The binder, a nanobody, covers a patch of short strands and loops on a bacterial-type DNA primase from Eubacteriales, a surface rich in aromatic rings and exposed backbone. All structures and binding effects here are model predictions, so experiments could show something different.

Target sequence: MNLFQNVKYGVNCREAAERYGVSINRQGKALCPFHNDRHPSLYVADDHFYCFACGAHGDVIDFAANFFDLPLYEAAQRLAADFGVDAKPAADKGSS

Starting binder: EVQLVESGGGLVQAGGSLRLSCVASGIESSTYALAWYRQPPGNERDWVATIYDDQTYYADSVKGRFTVSRDNAKNTLYLQMNSLEPEDTATYYCWDPERRIWGQGTLVTVSS

Predicted complex (target, then binder):
Amino acid sequence: MNLFQNVKYGVNCREAAERYGVSINRQGKALCPFHNDRHPSLYVADDHFYCFACGAHGDVIDFAANFFDLPLYEAAQRLAADFGVDAKPAADKGSS
Amino acid sequence: EVQLVESGGGLVQAGGSLRLSCVASGIESSTYALAWYRQPPGNERDWVATIYDDQTYYADSVKGRFTVSRDNAKNTLYLQMNSLEPEDTATYYCWDPERRIWGQGTLVTVSS
């Protein structure tokens, strides 16, 4: 399993959004950080998000990539580091 | 199995109108959001409009000309396109953001 799959299935999209400062209400909606939003239009689920007012959508890696303006690989690395998901080698512990 | 099938595309003169349909099969009648995207020839897929519950949202380029609606009894999403311009030429796709499913698309060509 690679970094993208580990992060995609190991990091909750709602928890990531909240950690990065997006306030999600009890209907699962938030002000969208991807356009100039005045009313909650971003829906954030456990495994994906979508904005019904600007069309932004994706999984947690897409969220982080758009939020931090990063390439997908770097966004996945950021999420793995922030949430303690297999960012470090999952291989043998070796002599180190 | 959930599928989205678009129809209603074709060739139309600038200033004309078309109505696109997107039939959702295998979906319960209580879908919260459905959207239209379009991909102009040689370009990226752009958001056009969304219906969320009973609220509608539009890209700036289509506001006032396009209207999205749906018939929940028929599981059908509509896009009424008026005052069409050559820049509206694209393949139009239906998108279910909850299930993350695309339709196959319907081609709209607007001639000057």
């Amino acid at each position: 399993m690679n970094l993208f799959q580990n992060v995609k299935y190991g990091v909750n999209c709602r928890e990531a959004a909240e950690r990065y400062g997006v306030s999600i209400n009890r209907q699962g909606k938030a002000l969208c950080p991807f356009h100039n939003d005045r009313h909650p239009s971003l829906y954030v689920a456990d495994d994906h998000f979508y904005c019904f007012a600007c069309g932004a959508h994706g999984d947690v890696i897409d969220f982080a990539a758009n939020f931090f303006d990063l390439p997908l690989y770097e966004a996945a690395q950021r999420l793995a580091a922030d949430f303690g998901v297999d960012a470090k080698p999952a291989a043998d512990k070796g002599s180190s | 199995e959930v599928q989205l099938v678009e129809s209603g595309g074709g060739l139309v003169q600038a200033g004309g109108s078309l109505r696109l349909s997107c039939v959702a099969s295998g979906i319960e009648s209580s879908t919260y959001a459905l959207a239209w995207y379009r991909q102009p020839p040689g370009n990226e897929r752009d958001w056009v409009a969304t219906i969320y519950d009973d609220q509608t949202y539009y890209a700036d380029s289509v506001k006032g000309r396009f209207t999205v609606s749906r018939d929940n009894a028929k599981n059908t999403l509509y896009l009424q396109m008026n005052s069409l311009e050559p820049e509206d030429t694209a393949t139009y796709y239906c998108w279910d953001p909850e299930r993350r499913i695309w339709g196959q698309g319907t081609l709209v060509t607007v001639s000057s």

Numbering runs sequentially along each chain, without an antibody scheme. Every edit is made to the binder and compared with the current lead, the best design so far.

## Step 1: position 50

Does binding get worse or better with T50G? Worse, the model predicts. In CDR2, binder T50 rests against target F52 and hydrogen-bonds to its backbone. Glycine loses that bond and hardly reaches F52, while binder A33 leaves target Y50. The missing hydroxyl is a likely cause.

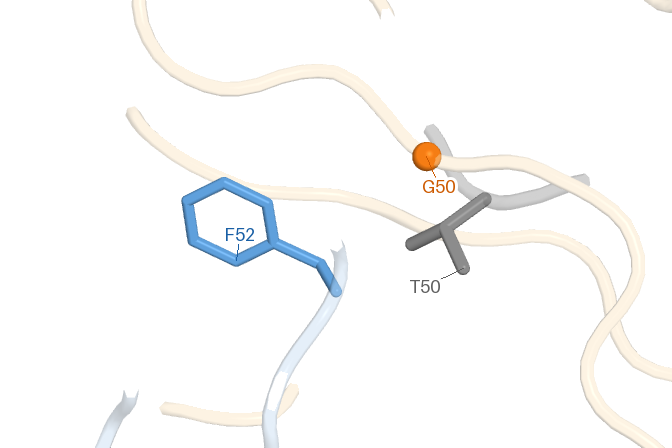
T50G beside target F52, with the old side chain gray, the new one orange and target residues blue, as in every close-up. Dashes in these pictures mark polar contacts in a single prediction; the text follows the consensus of the predictions, so the two can differ.

## Step 2: position 55

How would Q55E change engagement with the target? It is predicted to strengthen it, and E55 joins the lead. Neither glutamine nor glutamate at this CDR2 position touches the target steadily, so contacts do not explain the gain.

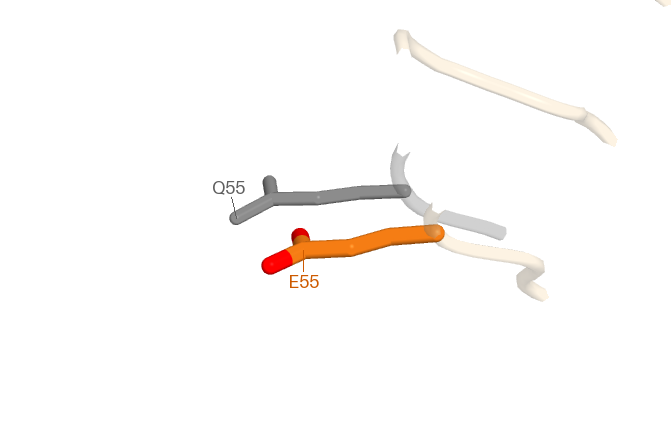
Q55E, with no target residue close enough to draw.

## Step 3: position 97

What happens to binding with P97Y? It is expected to go up, and Y97 is carried forward. In CDR3, proline meets only target Y50, whereas tyrosine also reaches target G55 and H57. Neighbouring binder E98 now lies against target Y50 and hydrogen-bonds to it. The broad ring probably fills space that proline leaves open.

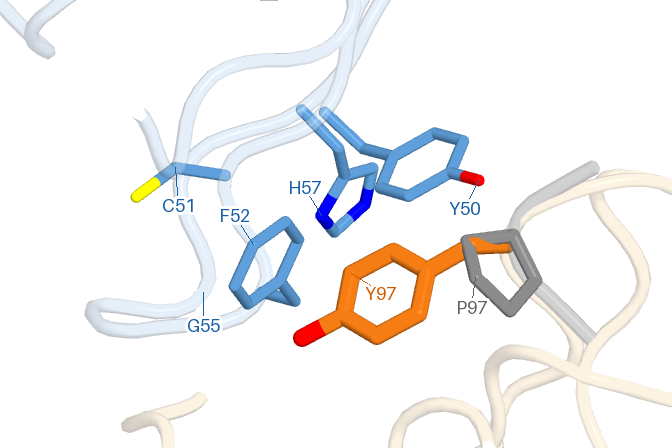
P97Y among target Y50, F52, G55 and H57.

## Step 4: position 97

Which direction does binding move with Y97V? Sharply downward, in the model. Valine keeps target Y50 but falls short of G55 and H57. Binder T50 gains a hydrogen bond to target Y50, but binder E98 loses its own, and binder A33 and Y37 lose packing. A short, branched side chain seems to unsettle its neighbours.

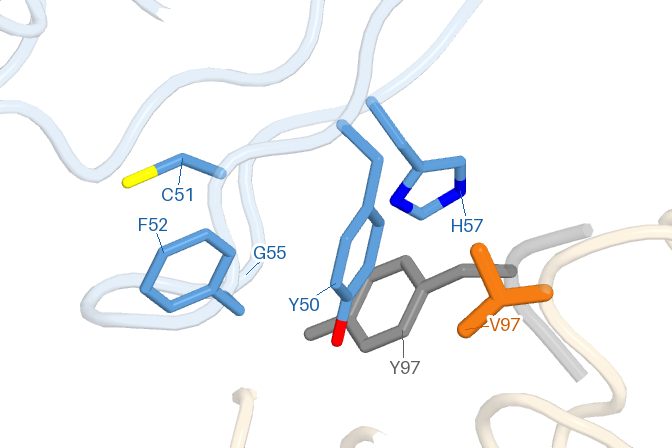
Y97V among target Y50, F52, G55 and H57.

## Step 5: position 52

What is Y52G likely to do to binding? It is predicted to diminish it greatly. Binder Y52, in CDR2, lies against target F52, and with glycine no reliable complex emerges. Losing the ring contact and loosening the loop could both contribute.

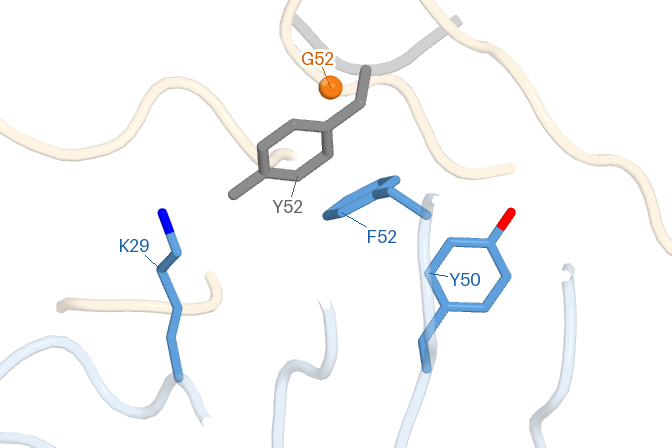
Y52G near target K29, Y50 and F52.

## Step 6: position 57

Is binding worse or better with Y57V? Much worse, by prediction. Binder Y57, also in CDR2, covers target F52 and A53. The valine variant cannot be placed with confidence, perhaps because valine is too short to cover them.

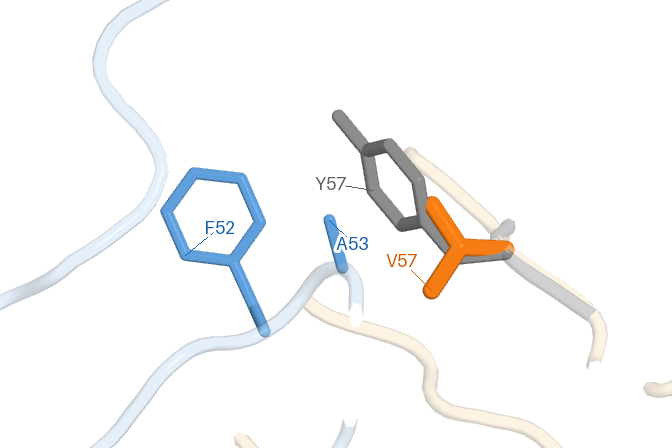
Y57V laid onto the earlier design's pose, beside target F52 and A53.

## Step 7: position 97

How would Y97W change engagement? It weakens predicted engagement severely. Tyrosine fits against target Y50, G55 and H57, but tryptophan leaves the binding pose uncertain. Its double ring may be too bulky for the space.

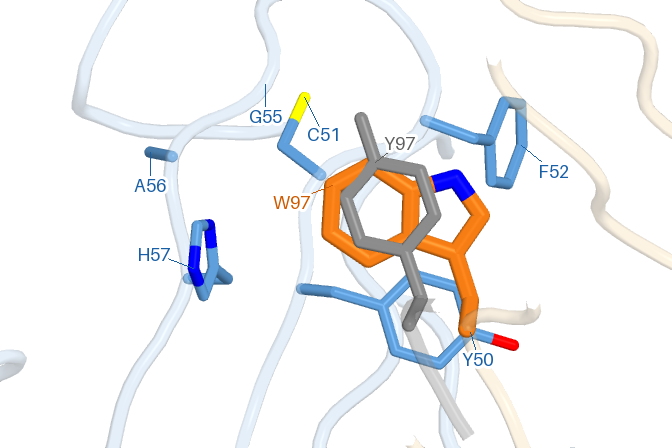
Y97W among target Y50, F52, G55 and H57.

## Step 8: position 97

What happens to binding with Y97A? The model expects it to go down. Alanine touches only target Y50, and binder E98 loses its hold on that ring. The drop is smaller than with valine, suggesting that shape matters as well as size.

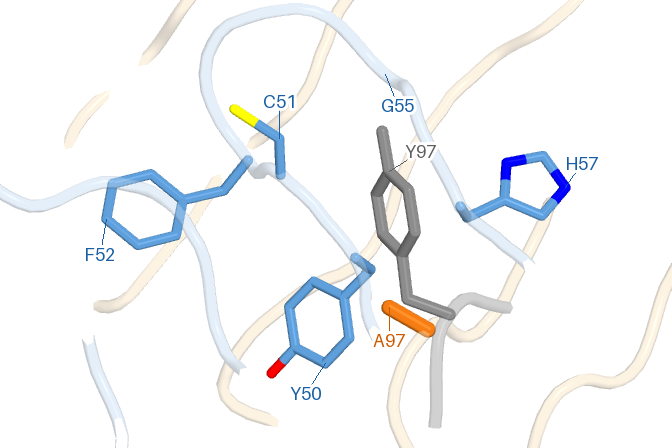
Y97A among target Y50, F52, G55 and H57.

## Step 9: position 50

Which way does binding move with T50S? Upward, the model predicts, so the lead now carries Q55E/P97Y/T50S. Serine preserves the packing and backbone hydrogen bond with target F52, while binder Y97 trades target G55 for F52. Shedding a methyl while keeping the hydroxyl, which glycine lacks, may allow a closer fit.

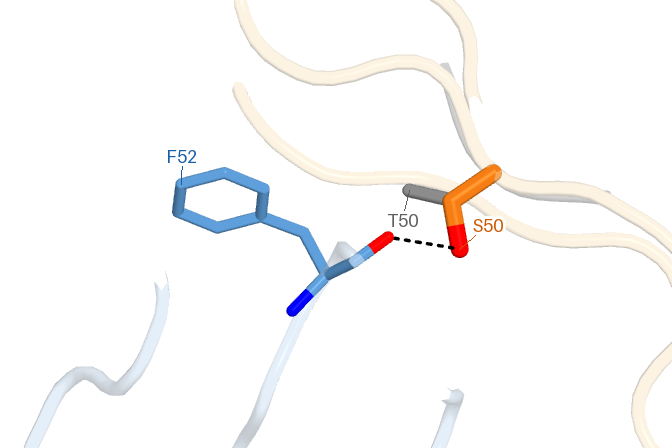
T50S beside target F52.

## Step 10: position 33

What is A33D likely to do to binding? It is expected to diminish it greatly. Binder A33, in CDR1, sits against target Y50, and aspartate scarcely grazes that ring. A charged group that prefers water is probably ill suited to this close, nonpolar contact.

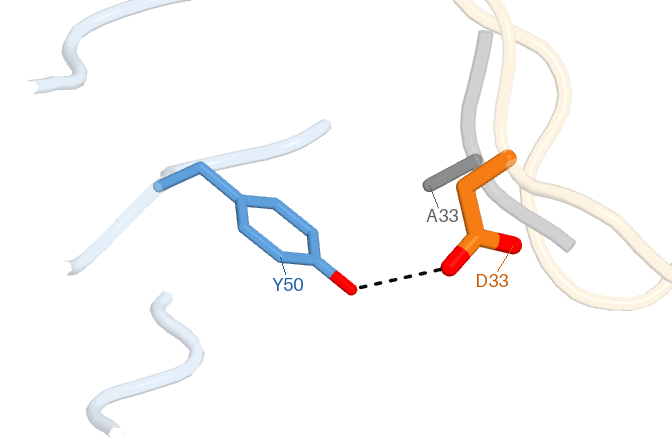
A33D beside target Y50.

## Step 11: position 52

Does Y52P make binding worse or better? Far worse, in the model. Proline still touches target F52, and binder E98 gains a hydrogen bond to target H48, but binder A33 loses target Y50. Like glycine, proline offers no aromatic face, and it may also distort CDR2.

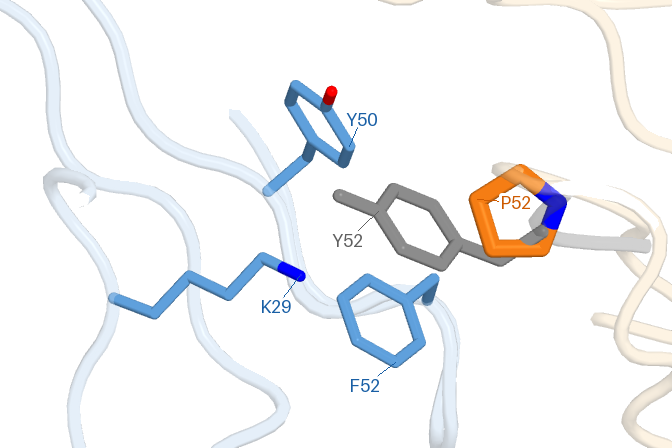
Y52P near target K29, Y50 and F52.

## Step 12: position 50

How would S50V change engagement? It is predicted to weaken it drastically, and no dependable pose is found. Valine resembles the original threonine in shape but has no hydroxyl to offer the backbone of target F52. With the glycine result, this points to a need for that polar group.

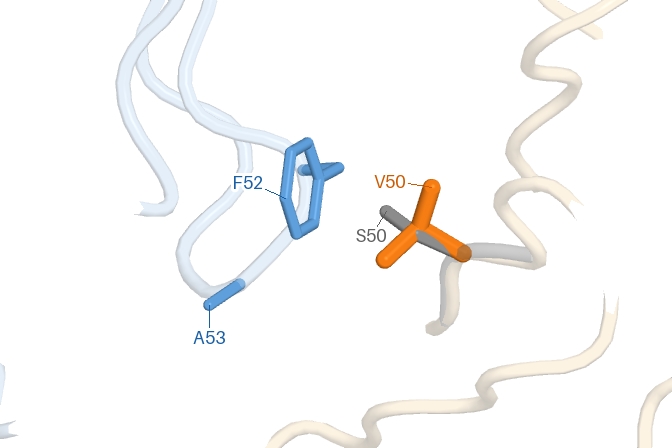
S50V laid onto the earlier design's pose, beside target F52 and A53.

## Step 13: position 97

What happens with Y97V now that the lead has S50? Predicted binding again falls steeply. Valine keeps target Y50 but gives up F52 and H57. Binder S50 gains a hydrogen bond to target Y50, while binder A33 and E98 both lose that residue. Serine evidently cannot make up for the missing tyrosine.

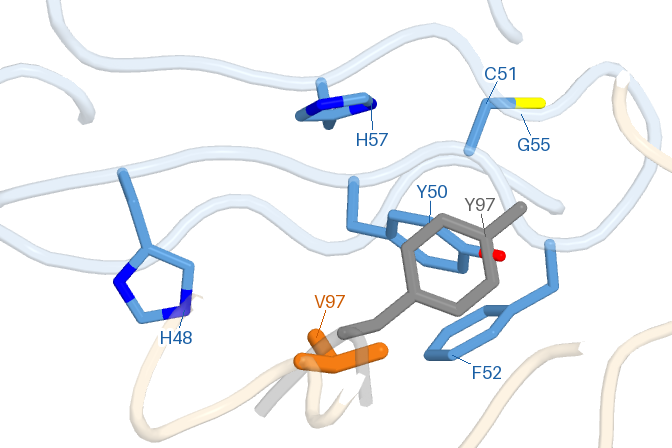
Y97V among target H48, Y50, F52 and H57.

## Step 14: position 33

Which direction does binding move with A33F? Far downward, by prediction. Phenylalanine meets target Y50 just as alanine does, so the contacts give no clear reason. Since aspartate also fares poorly, there may be room only for a small side chain.

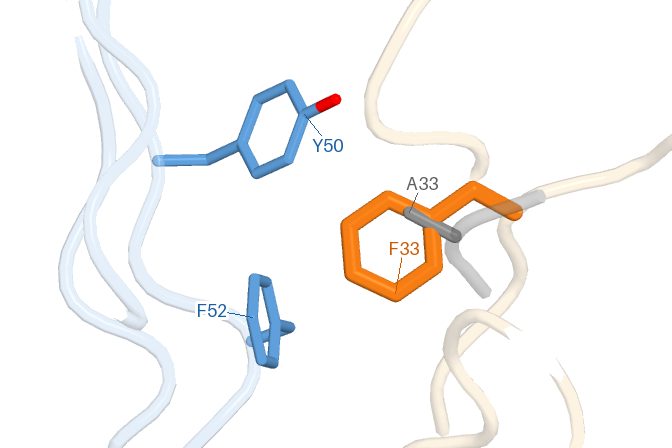
A33F beside target Y50 and F52.

## Step 15: position 100

What is R100L likely to do to binding? The model expects it to diminish. Arginine and leucine at this CDR3 position both rest on target H48, so packing does not explain the loss. Arginine's positive charge may suit the nearby target D47 and D59, although no salt bridge is seen.

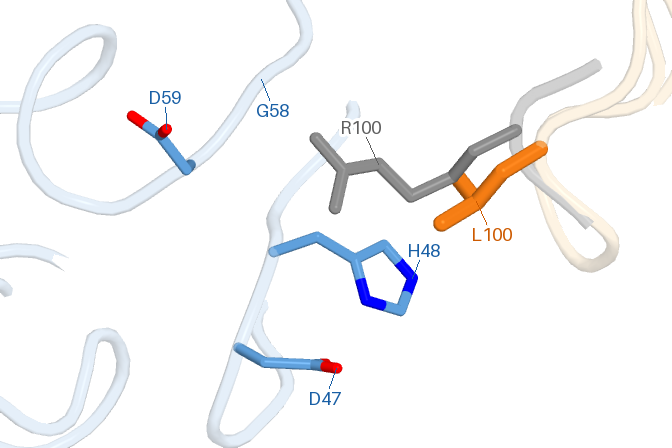
R100L near target D47, H48, G58 and D59.

## Step 16: position 100

Is binding worse or better with R100Y? Much worse, the model says. Tyrosine keeps target H48, adds H57 and G58, and hydrogen-bonds to the G58 backbone. These extra contacts bring no predicted benefit. As with leucine, the lost charge may matter, and the rigid ring may fit awkwardly.

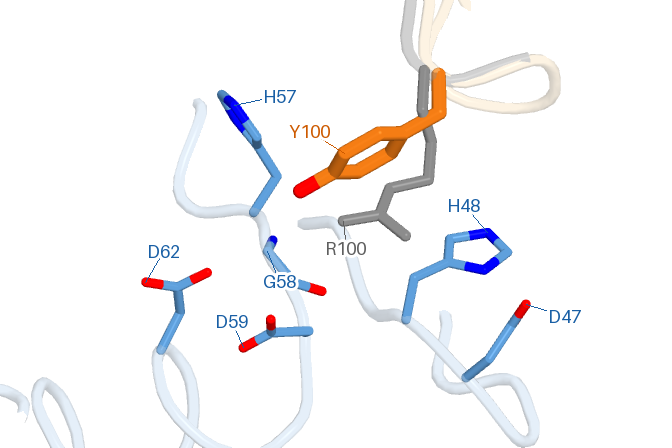
R100Y near target D47, H48, H57, G58 and D59.

## Step 17: position 57

How would Y57R change engagement? It leaves predicted engagement about the same, and the lead keeps tyrosine. Arginine still covers target F52 and A53, and binder E55 now touches F52 too. Set against valine, this suggests that reach matters more here than an aromatic ring.

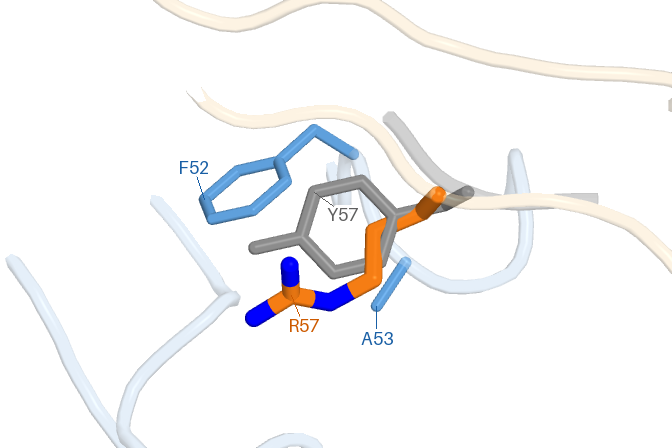
Y57R beside target F52 and A53.

## Step 18: position 52

What happens to binding with Y52R? It is predicted to go down. Arginine retains target F52 and adds packing and a hydrogen bond with target Y43. It costs less than glycine or proline, so a long side chain may partly replace the ring, though tyrosine appears to suit F52 better.

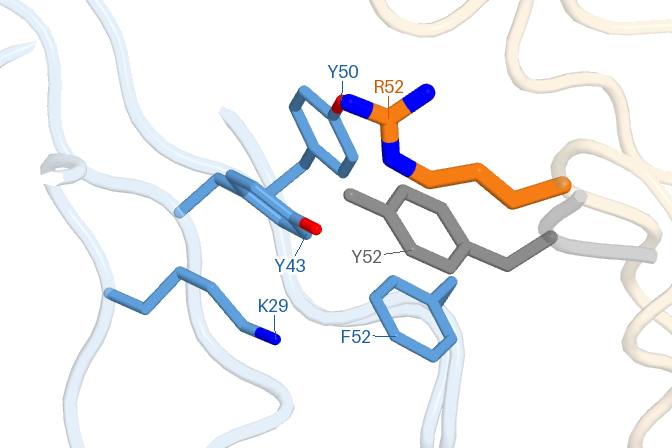
Y52R near target K29, Y43, Y50 and F52.

## Step 19: position 97

Which way does binding move with Y97M? Downward, in the model. Methionine holds target Y50 and F52 but misses H57. A flexible chain apparently cannot span this site as tyrosine's flat ring does.

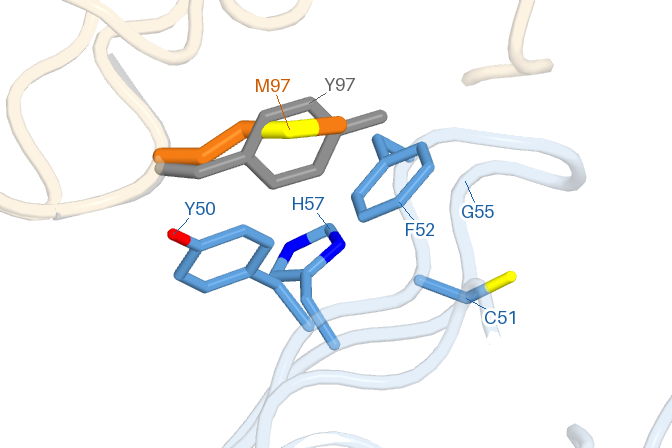
Y97M among target Y50, F52, G55 and H57.

## The design and its target

The best design carries T50S/Q55E/P97Y. It is predicted to bind far better than the starting binder, with a confidently modelled interface.

Final sequence: EVQLVESGGGLVQAGGSLRLSCVASGIESSTYALAWYRQPPGNERDWVASIYDDETYYADSVKGRFTVSRDNAKNTLYLQMNSLEPEDTATYYCWDYERRIWGQGTLVTVSS

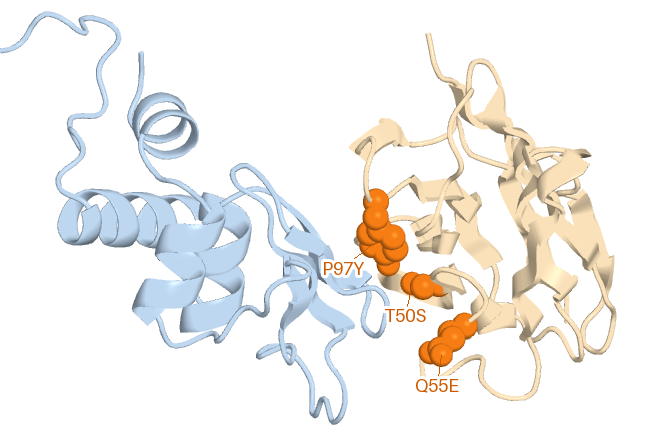
The whole final complex, with the target pale blue, the binder pale orange and side chains that differ from the start as orange spheres.

The modelled interface centres on target Y50, F52 and H57. Binder framework residues Y37, W47 and W102, along with W95 in CDR3, cover the stretch of target from A53 to H57, and Y37 hydrogen-bonds to target H57 and the G55 backbone. None of these is edited, so their preferences remain untested.

The predictions favor tyrosine at binder position 97, spanning the central target rings, with binder E98 hydrogen-bonding to target Y50. Around target F52, they favor a small hydroxyl side chain at binder 50, tyrosine at 52 and a long side chain, tyrosine or arginine, at 57. They also favor alanine at binder 33 against target Y50, arginine at 100 beside target H48 and, for unclear reasons, glutamate at 55.

They disfavor charge or bulk at binder 33, losing the hydroxyl at 50, shortening 52 or 57, and trading arginine for leucine or tyrosine at 100. At 97, both smaller side chains and the larger tryptophan fall short of tyrosine.